# An antibody Fv against a Streptosporangiaceae helix-turn-helix protein

Target sequence: MPPVETVRHNGPSIRAWRRARGLTITALSKQIEITPSYLSKVERESKTSLSLALACRLASHLKVDLEVLLREKPAVQKKVIANGP

Starting Fv sequence: VH: QVQLVESGPGRVKPSQTLSLTCTVSGDSISNSDYSWNWIRQPAGKELEWIGRIDADGDTDYNPSLKSRVTISVDRSKNEFSLTLNSVTAADTAVYFCGRESMRSPLAYWGQGTLVTVSS VL: AIQMTQSPSTLSASVGDRVTITCRASQDIDPMLAWYQQKPGKAPKLLIYDATNLQSGVPTRFSGSGSGTEFTLTISSLQPDDFASYYCQQLYPGYTFGRGTKVEIK

Modelled complex:
Amino acid sequence: MPPVETVRHNGPSIRAWRRARGLTITALSKQIEITPSYLSKVERESKTSLSLALACRLASHLKVDLEVLLREKPAVQKKVIANGP
Amino acid sequence: QVQLVESGPGRVKPSQTLSLTCTVSGDSISNSDYSWNWIRQPAGKELEWIGRIDADGDTDYNPSLKSRVTISVDRSKNEFSLTLNSVTAADTAVYFCGRESMRSPLAYWGQGTLVTVSS
Amino acid sequence: AIQMTQSPSTLSASVGDRVTITCRASQDIDPMLAWYQQKPGKAPKLLIYDATNLQSGVPTRFSGSGSGTEFTLTISSLQPDDFASYYCQQLYPGYTFGRGTKVEIK
């Protein structure tokens, strides 16, 4: 059985999109129902993966496609290189 | 109900390595929502955070201890461990393990185990 | 590293008193601060997380306030069970604890 319950996120991209939406760590963490400390770890990549469910909630609240917040796939890699927040 | 129990030798000689294990019951150490912490407290003194490890094996350590500390997980035994190298008398303390979650900080602690560093 | 300055170090109080304990961080950590109670020989007990949120099972006489770099734990009417040591902890990188406040019977 493949372990598909977690994804490798892009912490700097999450931070960049959060700041682009004008959200504090407190505001976003409240929206996605986690502690600010946990979100800080996600953005700093002290935690290098997320559950798929949490990654989807982040993408929803940041109003971006999920793949923009991940380090996987060549298409996501191309976007990360060409675009900043 | 989650329970955390510290275990290891109560005495370690100076310059040797302190090794402790925290056995977790009532919850899985592989749960990605949790981080597993070590904290210590010398007698009559302040709490000092040592470090943490999450289910993926990602670690974060107190900068003052980072050169001497390793925290690891054993998923098959549902345990996580602390290794502290080159101990001195200053490392004598009660050592606690604790669980942090994505929804709250350290709500669950072990009872603590005293480690004495002496010849 | 983020330094936490907790005051006072010792506080003498009577049952019924309003008790206030302060932690100041060397940089903005808002709201990544927790408060713990510790009795001798026991592990710390979480009281407040995210600066203001009361942990489940903690009496409502405990409250947290503050923002930015300065945070306060308040016990509105001290009870006999509240004579203990109290610690703040910042939950930004470093996870630094304050040095503690011992609340003693007057």

Residues are numbered sequentially along each chain, without an antibody numbering scheme. All structures and binding effects here were computed rather than measured.

The site centred on the target helix carrying Pro36, Ser37, Tyr38, Lys41 and Arg44, with its flanking loops. Light-chain Met32 lay against target Ile25, Pro36, Ser37 and Ser40, and heavy-chain Met102 against target Ile34 and Tyr38. Acidic side chains met two target lysines: heavy-chain Glu100 paired with Lys41, and heavy-chain Asp54 and Asp56 with Lys47.

## The target's Lys47 loop and Ser37 helix

The heavy-chain D56H/D58L/S104Q variant was predicted to bind worse than the starting design and was dropped. Asp56 had formed a salt bridge with target Lys47 and a hydrogen bond with Ser49, Asp58 had hydrogen-bonded to target Thr48, and Ser104 had only grazed target Thr35. The variant could not be placed reliably, so blaming lost polar contacts is an inference.

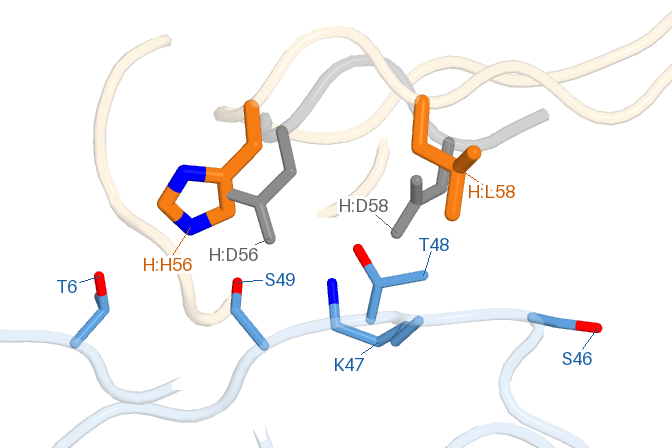
Heavy-chain D58L and D56H near target Lys47, Thr48 and Ser49, with old side chains in gray, new ones in orange and target residues in blue. Only one of the repeated predictions is pictured each time, with dashes for its possible hydrogen bonds; a bond that most other predictions lack is treated as absent in the text.

What heavy-chain S104N with light-chain D30E/L91N did was reduce predicted binding. Light-chain Leu91 had hydrogen-bonded to target Ser37 through its backbone, while the other two positions had little or no contact. Asparagine could in principle keep a backbone bond, and no dependable complex emerged, so the contacts left this loss unexplained.

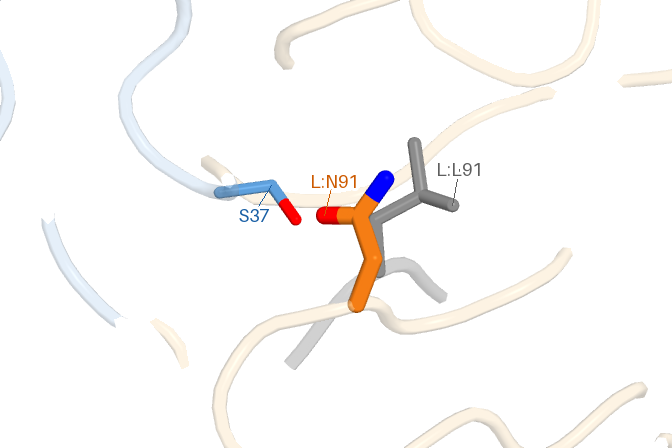
Light-chain L91N beside target Ser37.

As a result of heavy-chain D33Y with light-chain M32H/D50Y, modelled affinity decreased. Light-chain Met32 and Asp50 had both rested against target Pro36, and heavy-chain Asp33 had brushed target Tyr38. Rigid rings may have fitted poorly where flexible methionine and small aspartate had sat, though the new arrangement was uncertain.

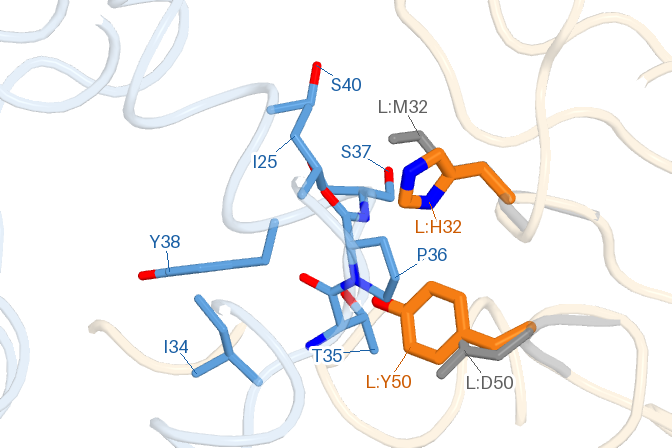
Light-chain M32H/D50Y, overlaid on the earlier design's pose, near target Ile25, Pro36, Ser37 and Ser40.

The variant combining heavy-chain D56Q/S104Q with light-chain D50H was dropped for weaker predicted binding. It removed the charge that had paired heavy-chain Asp56 with target Lys47 and enlarged the side chains near target Thr35 and Pro36. Either change could have mattered, and there was no trustworthy structure to tell them apart.

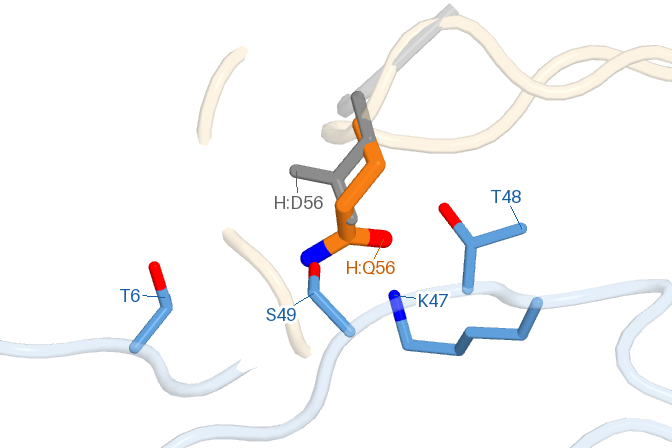
Heavy-chain D56Q, overlaid on the earlier design's pose, near target Lys47, Thr48 and Ser49.

The effect of light-chain L91P/Y92F was to lower computed binding. Tyr92 had only skimmed target Ser40, but the backbone of Leu91 had bonded to target Ser37. Proline restricts the backbone and lacks an amide hydrogen, so it may have disturbed that loop. The variant's own contacts remained unresolved.

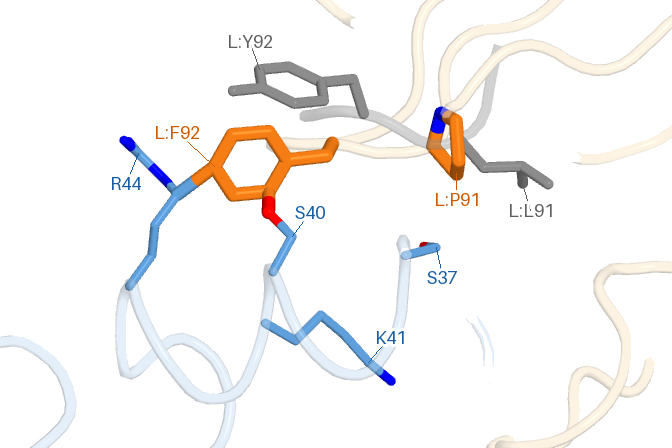
Light-chain L91P/Y92F near target Ser37, Ser40, Lys41 and Arg44.

With heavy-chain D33V and light-chain Y95R, expected affinity fell. Asp33 had lain lightly against target Tyr38, and Tyr95 against target Ser37 and Lys41. An arginine beside that lysine could have been repelled, although no reliable model was available to confirm it.

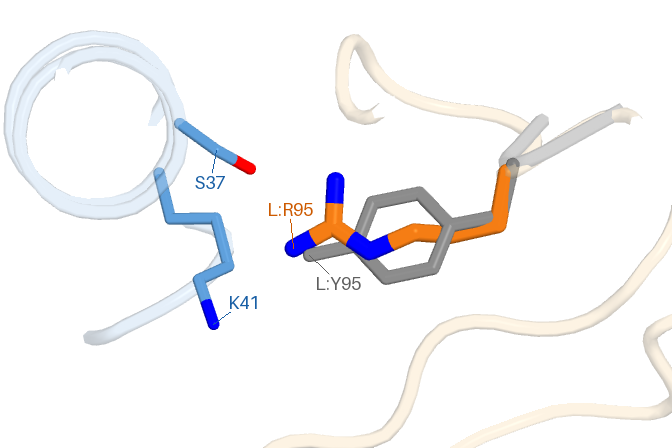
Light-chain Y95R, overlaid on the earlier design's pose, beside target Ser37 and Lys41.

## Around target Thr6 and Thr48

The heavy-chain S32D/D58G/R103L variant was predicted to bind worse, leaving the starting design as the running best. Ser32 had made backbone hydrogen bonds to target Tyr38 and Lys47, Asp58 had held target Thr48, and Arg103 had formed a salt bridge with target Glu33. Glycine and leucine cannot reproduce those side-chain interactions, which plausibly contributed, but the variant's placement was unclear.

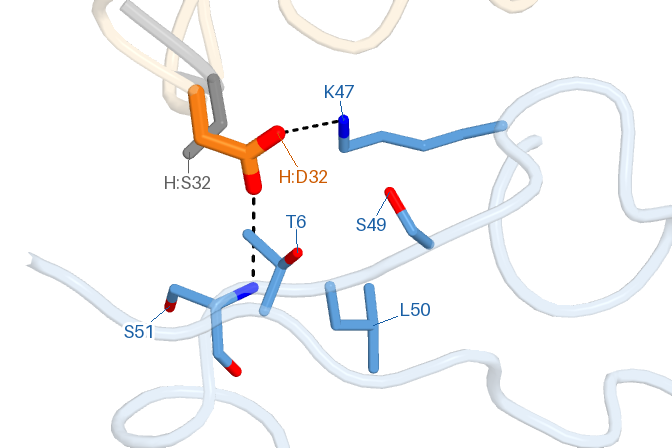
Heavy-chain S32D near target Thr6, Lys47, Ser49, Leu50 and Ser51.

What heavy-chain S32V with light-chain P31A did was boost predicted binding greatly, and this variant became the running best. Val32 settled against target Thr6, though the serine's backbone bonds were no longer seen. Ala31 gave up the proline's contact with target Pro36 and just reached Thr26. Nearby, light-chain Asp30 gained a hydrogen bond to target Thr26, and light-chain Asp50 met target Thr35. Valine's nonpolar surface and a less constrained light-chain loop may both have helped, but neither mutation was tested alone.

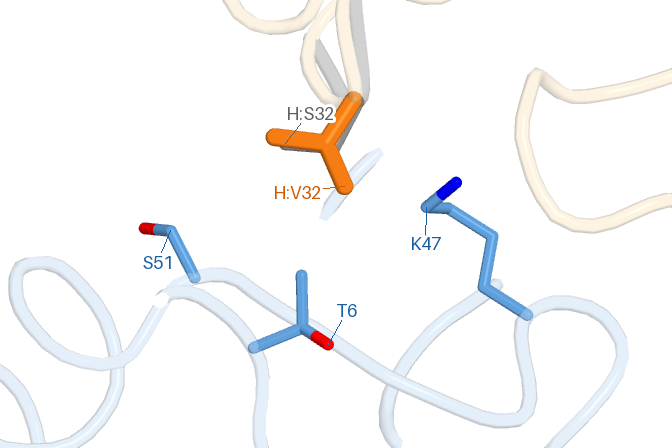
Heavy-chain S32V near target Thr6, Lys47 and Ser51.

As a result of heavy-chain D58N/S104T, modelled affinity increased, and both mutations were carried forward. Asn58 kept a hydrogen bond to target Thr48 but not the aspartate's bond to its backbone, while Thr104, like serine, only grazed target Thr35. Heavy-chain Val32 gained a backbone bond to target Lys47 and contact with Ser51, suggesting that the benefit lay partly in how the neighbouring loop settled.

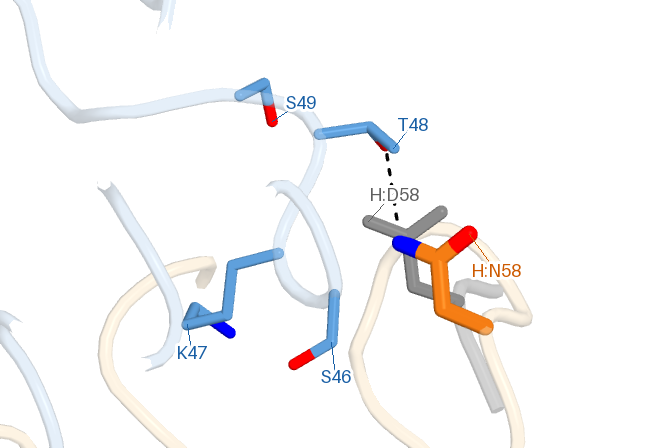
Heavy-chain D58N beside target Ser46, Lys47, Thr48 and Ser49.

The heavy-chain V32I/D56F variant was predicted to bind far worse than the running best and was dropped. By then, Val32 nestled among target Thr6, Ser49, Leu50 and Ser51, with backbone bonds to Tyr38 and Lys47, while heavy-chain Asp56 hydrogen-bonded to target Ser49. No credible complex was obtained, but two larger side chains may have crowded this corner, and phenylalanine's ring could not replace that hydrogen bond.

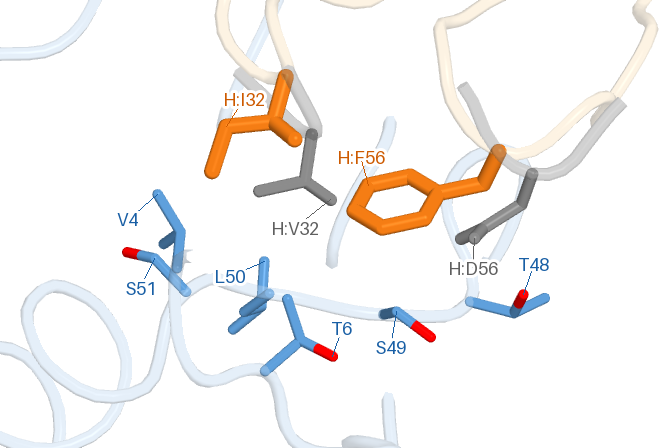
Heavy-chain V32I/D56F near target Thr6, Thr48, Ser49, Leu50 and Ser51.

## The target surface from Ser37 to Ser51

What light-chain L91T/Y95M did was leave predicted binding about where it was, so neither mutation was kept. Thr91 hydrogen-bonded to target Ser37 in place of leucine's backbone bond, while Met95 lost the hydrogen bond and packing that Tyr95 by then made with target Lys41. Light-chain Tyr92 gained contact with target Ser37, Ser40 and Lys41, but heavy-chain Arg52 and light-chain Pro93 lost their packing against target Lys41 and Arg44, respectively. Gains and losses apparently cancelled.

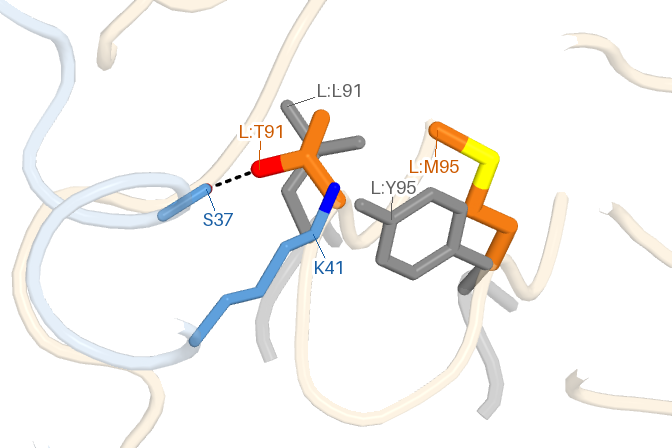
Light-chain L91T/Y95M beside target Ser37 and Lys41.

Following heavy-chain D33Y/Y34N, computed affinity decreased sharply. Tyr33 reached target Val4 and hydrogen-bonded to Ser51, where aspartate had made only glancing contacts, and Asn34 lost a faint contact with target Lys47. Heavy-chain Val32 also reached target Val4, but lost its backbone bond to Tyr38 and its contact with Ser51. Disturbing that valine may have outweighed the additions, which included light-chain hydrogen bonds to target Thr26 and Ser37. New contacts alone were a poor guide here.

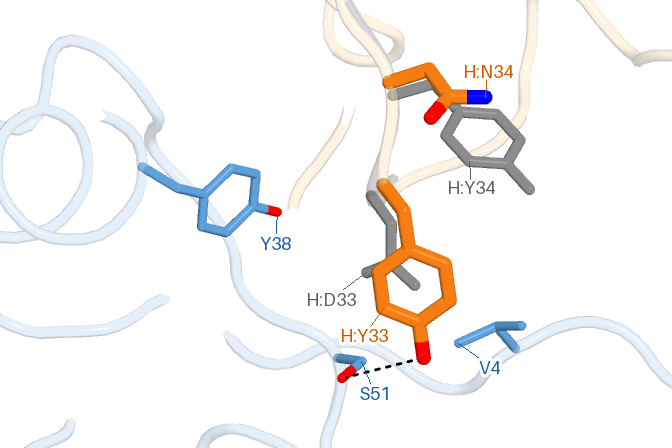
Heavy-chain D33Y/Y34N near target Val4, Tyr38 and Ser51.

The heavy-chain D54N/D56Y variant was discarded for much weaker predicted binding. Neutral asparagine could not sustain the salt bridge from Asp54 to target Lys47, and tyrosine put a large ring where Asp56 had bonded to target Ser49. The binding geometry was uncertain, but the result fitted a preference for small acidic residues along this loop.

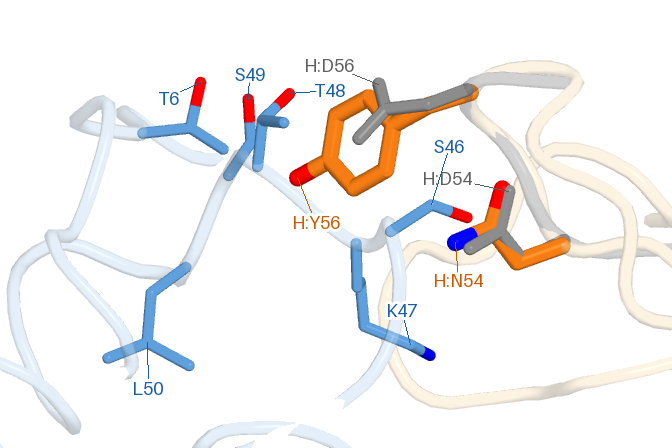
Heavy-chain D54N/D56Y near target Lys47, Thr48 and Ser49.

The effect of heavy-chain Y34L with light-chain Y49H/P93R was to strengthen predicted binding, and all three mutations entered the running best. Leu34 and the framework residue His49 kept the tyrosines' slight contacts with target Lys47 and Thr35, respectively. Arg93 lay against target Arg44, as proline had, while bringing two positive charges close together. That is usually unfavourable, so the contacts did not explain the gain.

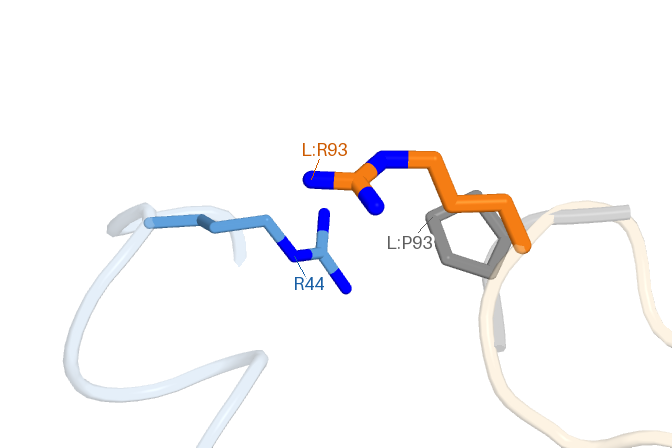
Light-chain P93R beside target Arg44.

As a result of heavy-chain V32L/S101L, expected affinity fell steeply, and the running best stood. Val32 had fitted between target Thr6 and the Ser49 to Ser51 stretch, while Ser101 had scarcely met target Tyr38. Leucine reaches farther than either residue and may have been too bulky at one or both positions, though its contacts could not be established.

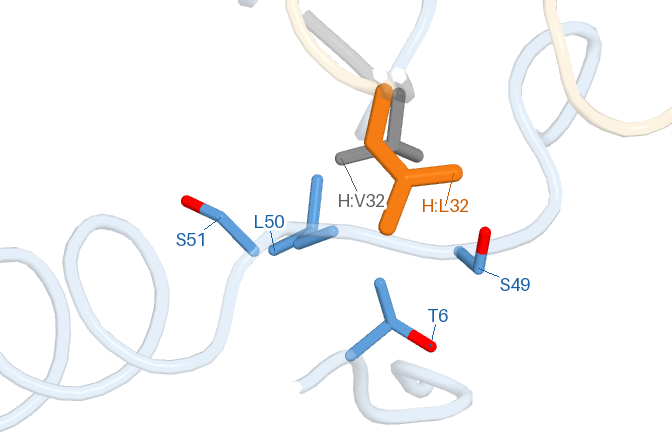
Heavy-chain V32L, overlaid on the earlier design's pose, near target Thr6, Ser49, Leu50 and Ser51.

## The interface as a whole

The best design carried heavy-chain S32V/Y34L/D58N/S104T and light-chain P31A/Y49H/P93R. It was predicted to bind far better than the starting design, and its interface was modelled with confidence.

Final sequence: VH: QVQLVESGPGRVKPSQTLSLTCTVSGDSISNVDLSWNWIRQPAGKELEWIGRIDADGNTDYNPSLKSRVTISVDRSKNEFSLTLNSVTAADTAVYFCGRESMRTPLAYWGQGTLVTVSS VL: AIQMTQSPSTLSASVGDRVTITCRASQDIDAMLAWYQQKPGKAPKLLIHDATNLQSGVPTRFSGSGSGTEFTLTISSLQPDDFASYYCQQLYRGYTFGRGTKVEIK

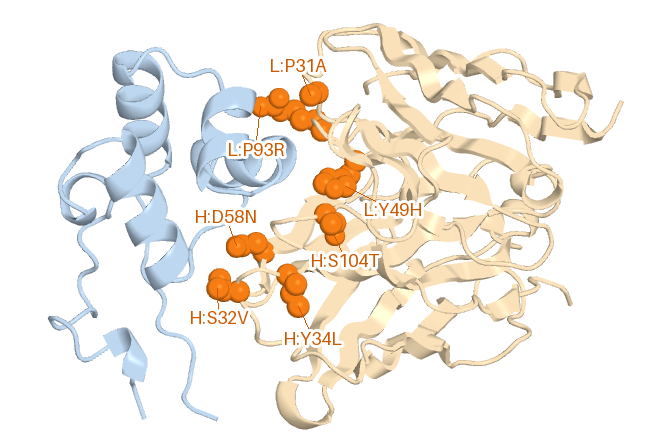
The final complex, with the target in pale blue, the binder in pale orange and side chains that differ from the start as orange spheres.

The predictions favoured a compact nonpolar residue at heavy-chain position 32, where valine met target Thr6 and Ser49 to Ser51. Along the target's Lys47 loop they favoured short polar side chains: heavy-chain Asp54 for the salt bridge, and Asp56 and Asn58 for hydrogen bonds. On the light chain, flexible Met32 and small Asp50 covered target Pro36, Asp30 bonded to target Thr26, the Leu91 backbone held target Ser37, and Tyr95 engaged target Lys41. Heavy-chain Arg103 bonded to the backbone of target Glu33. Heavy-chain Glu100 supplied a countercharge for target Lys41, and Met102 a nonpolar partner for target Ile34 and Tyr38, though neither was varied.

Because mutations always came in groups, the cautions are provisional. The predictions disfavoured variants with aspartate, isoleucine or leucine at heavy-chain position 32, replacements for heavy-chain Asp33, Asp54 or Asp56, rings at light-chain positions 32 or 50, or arginine at light-chain position 95. Overall, they favoured keeping acidic partners for the target's lysines and adding close packing without much extra bulk.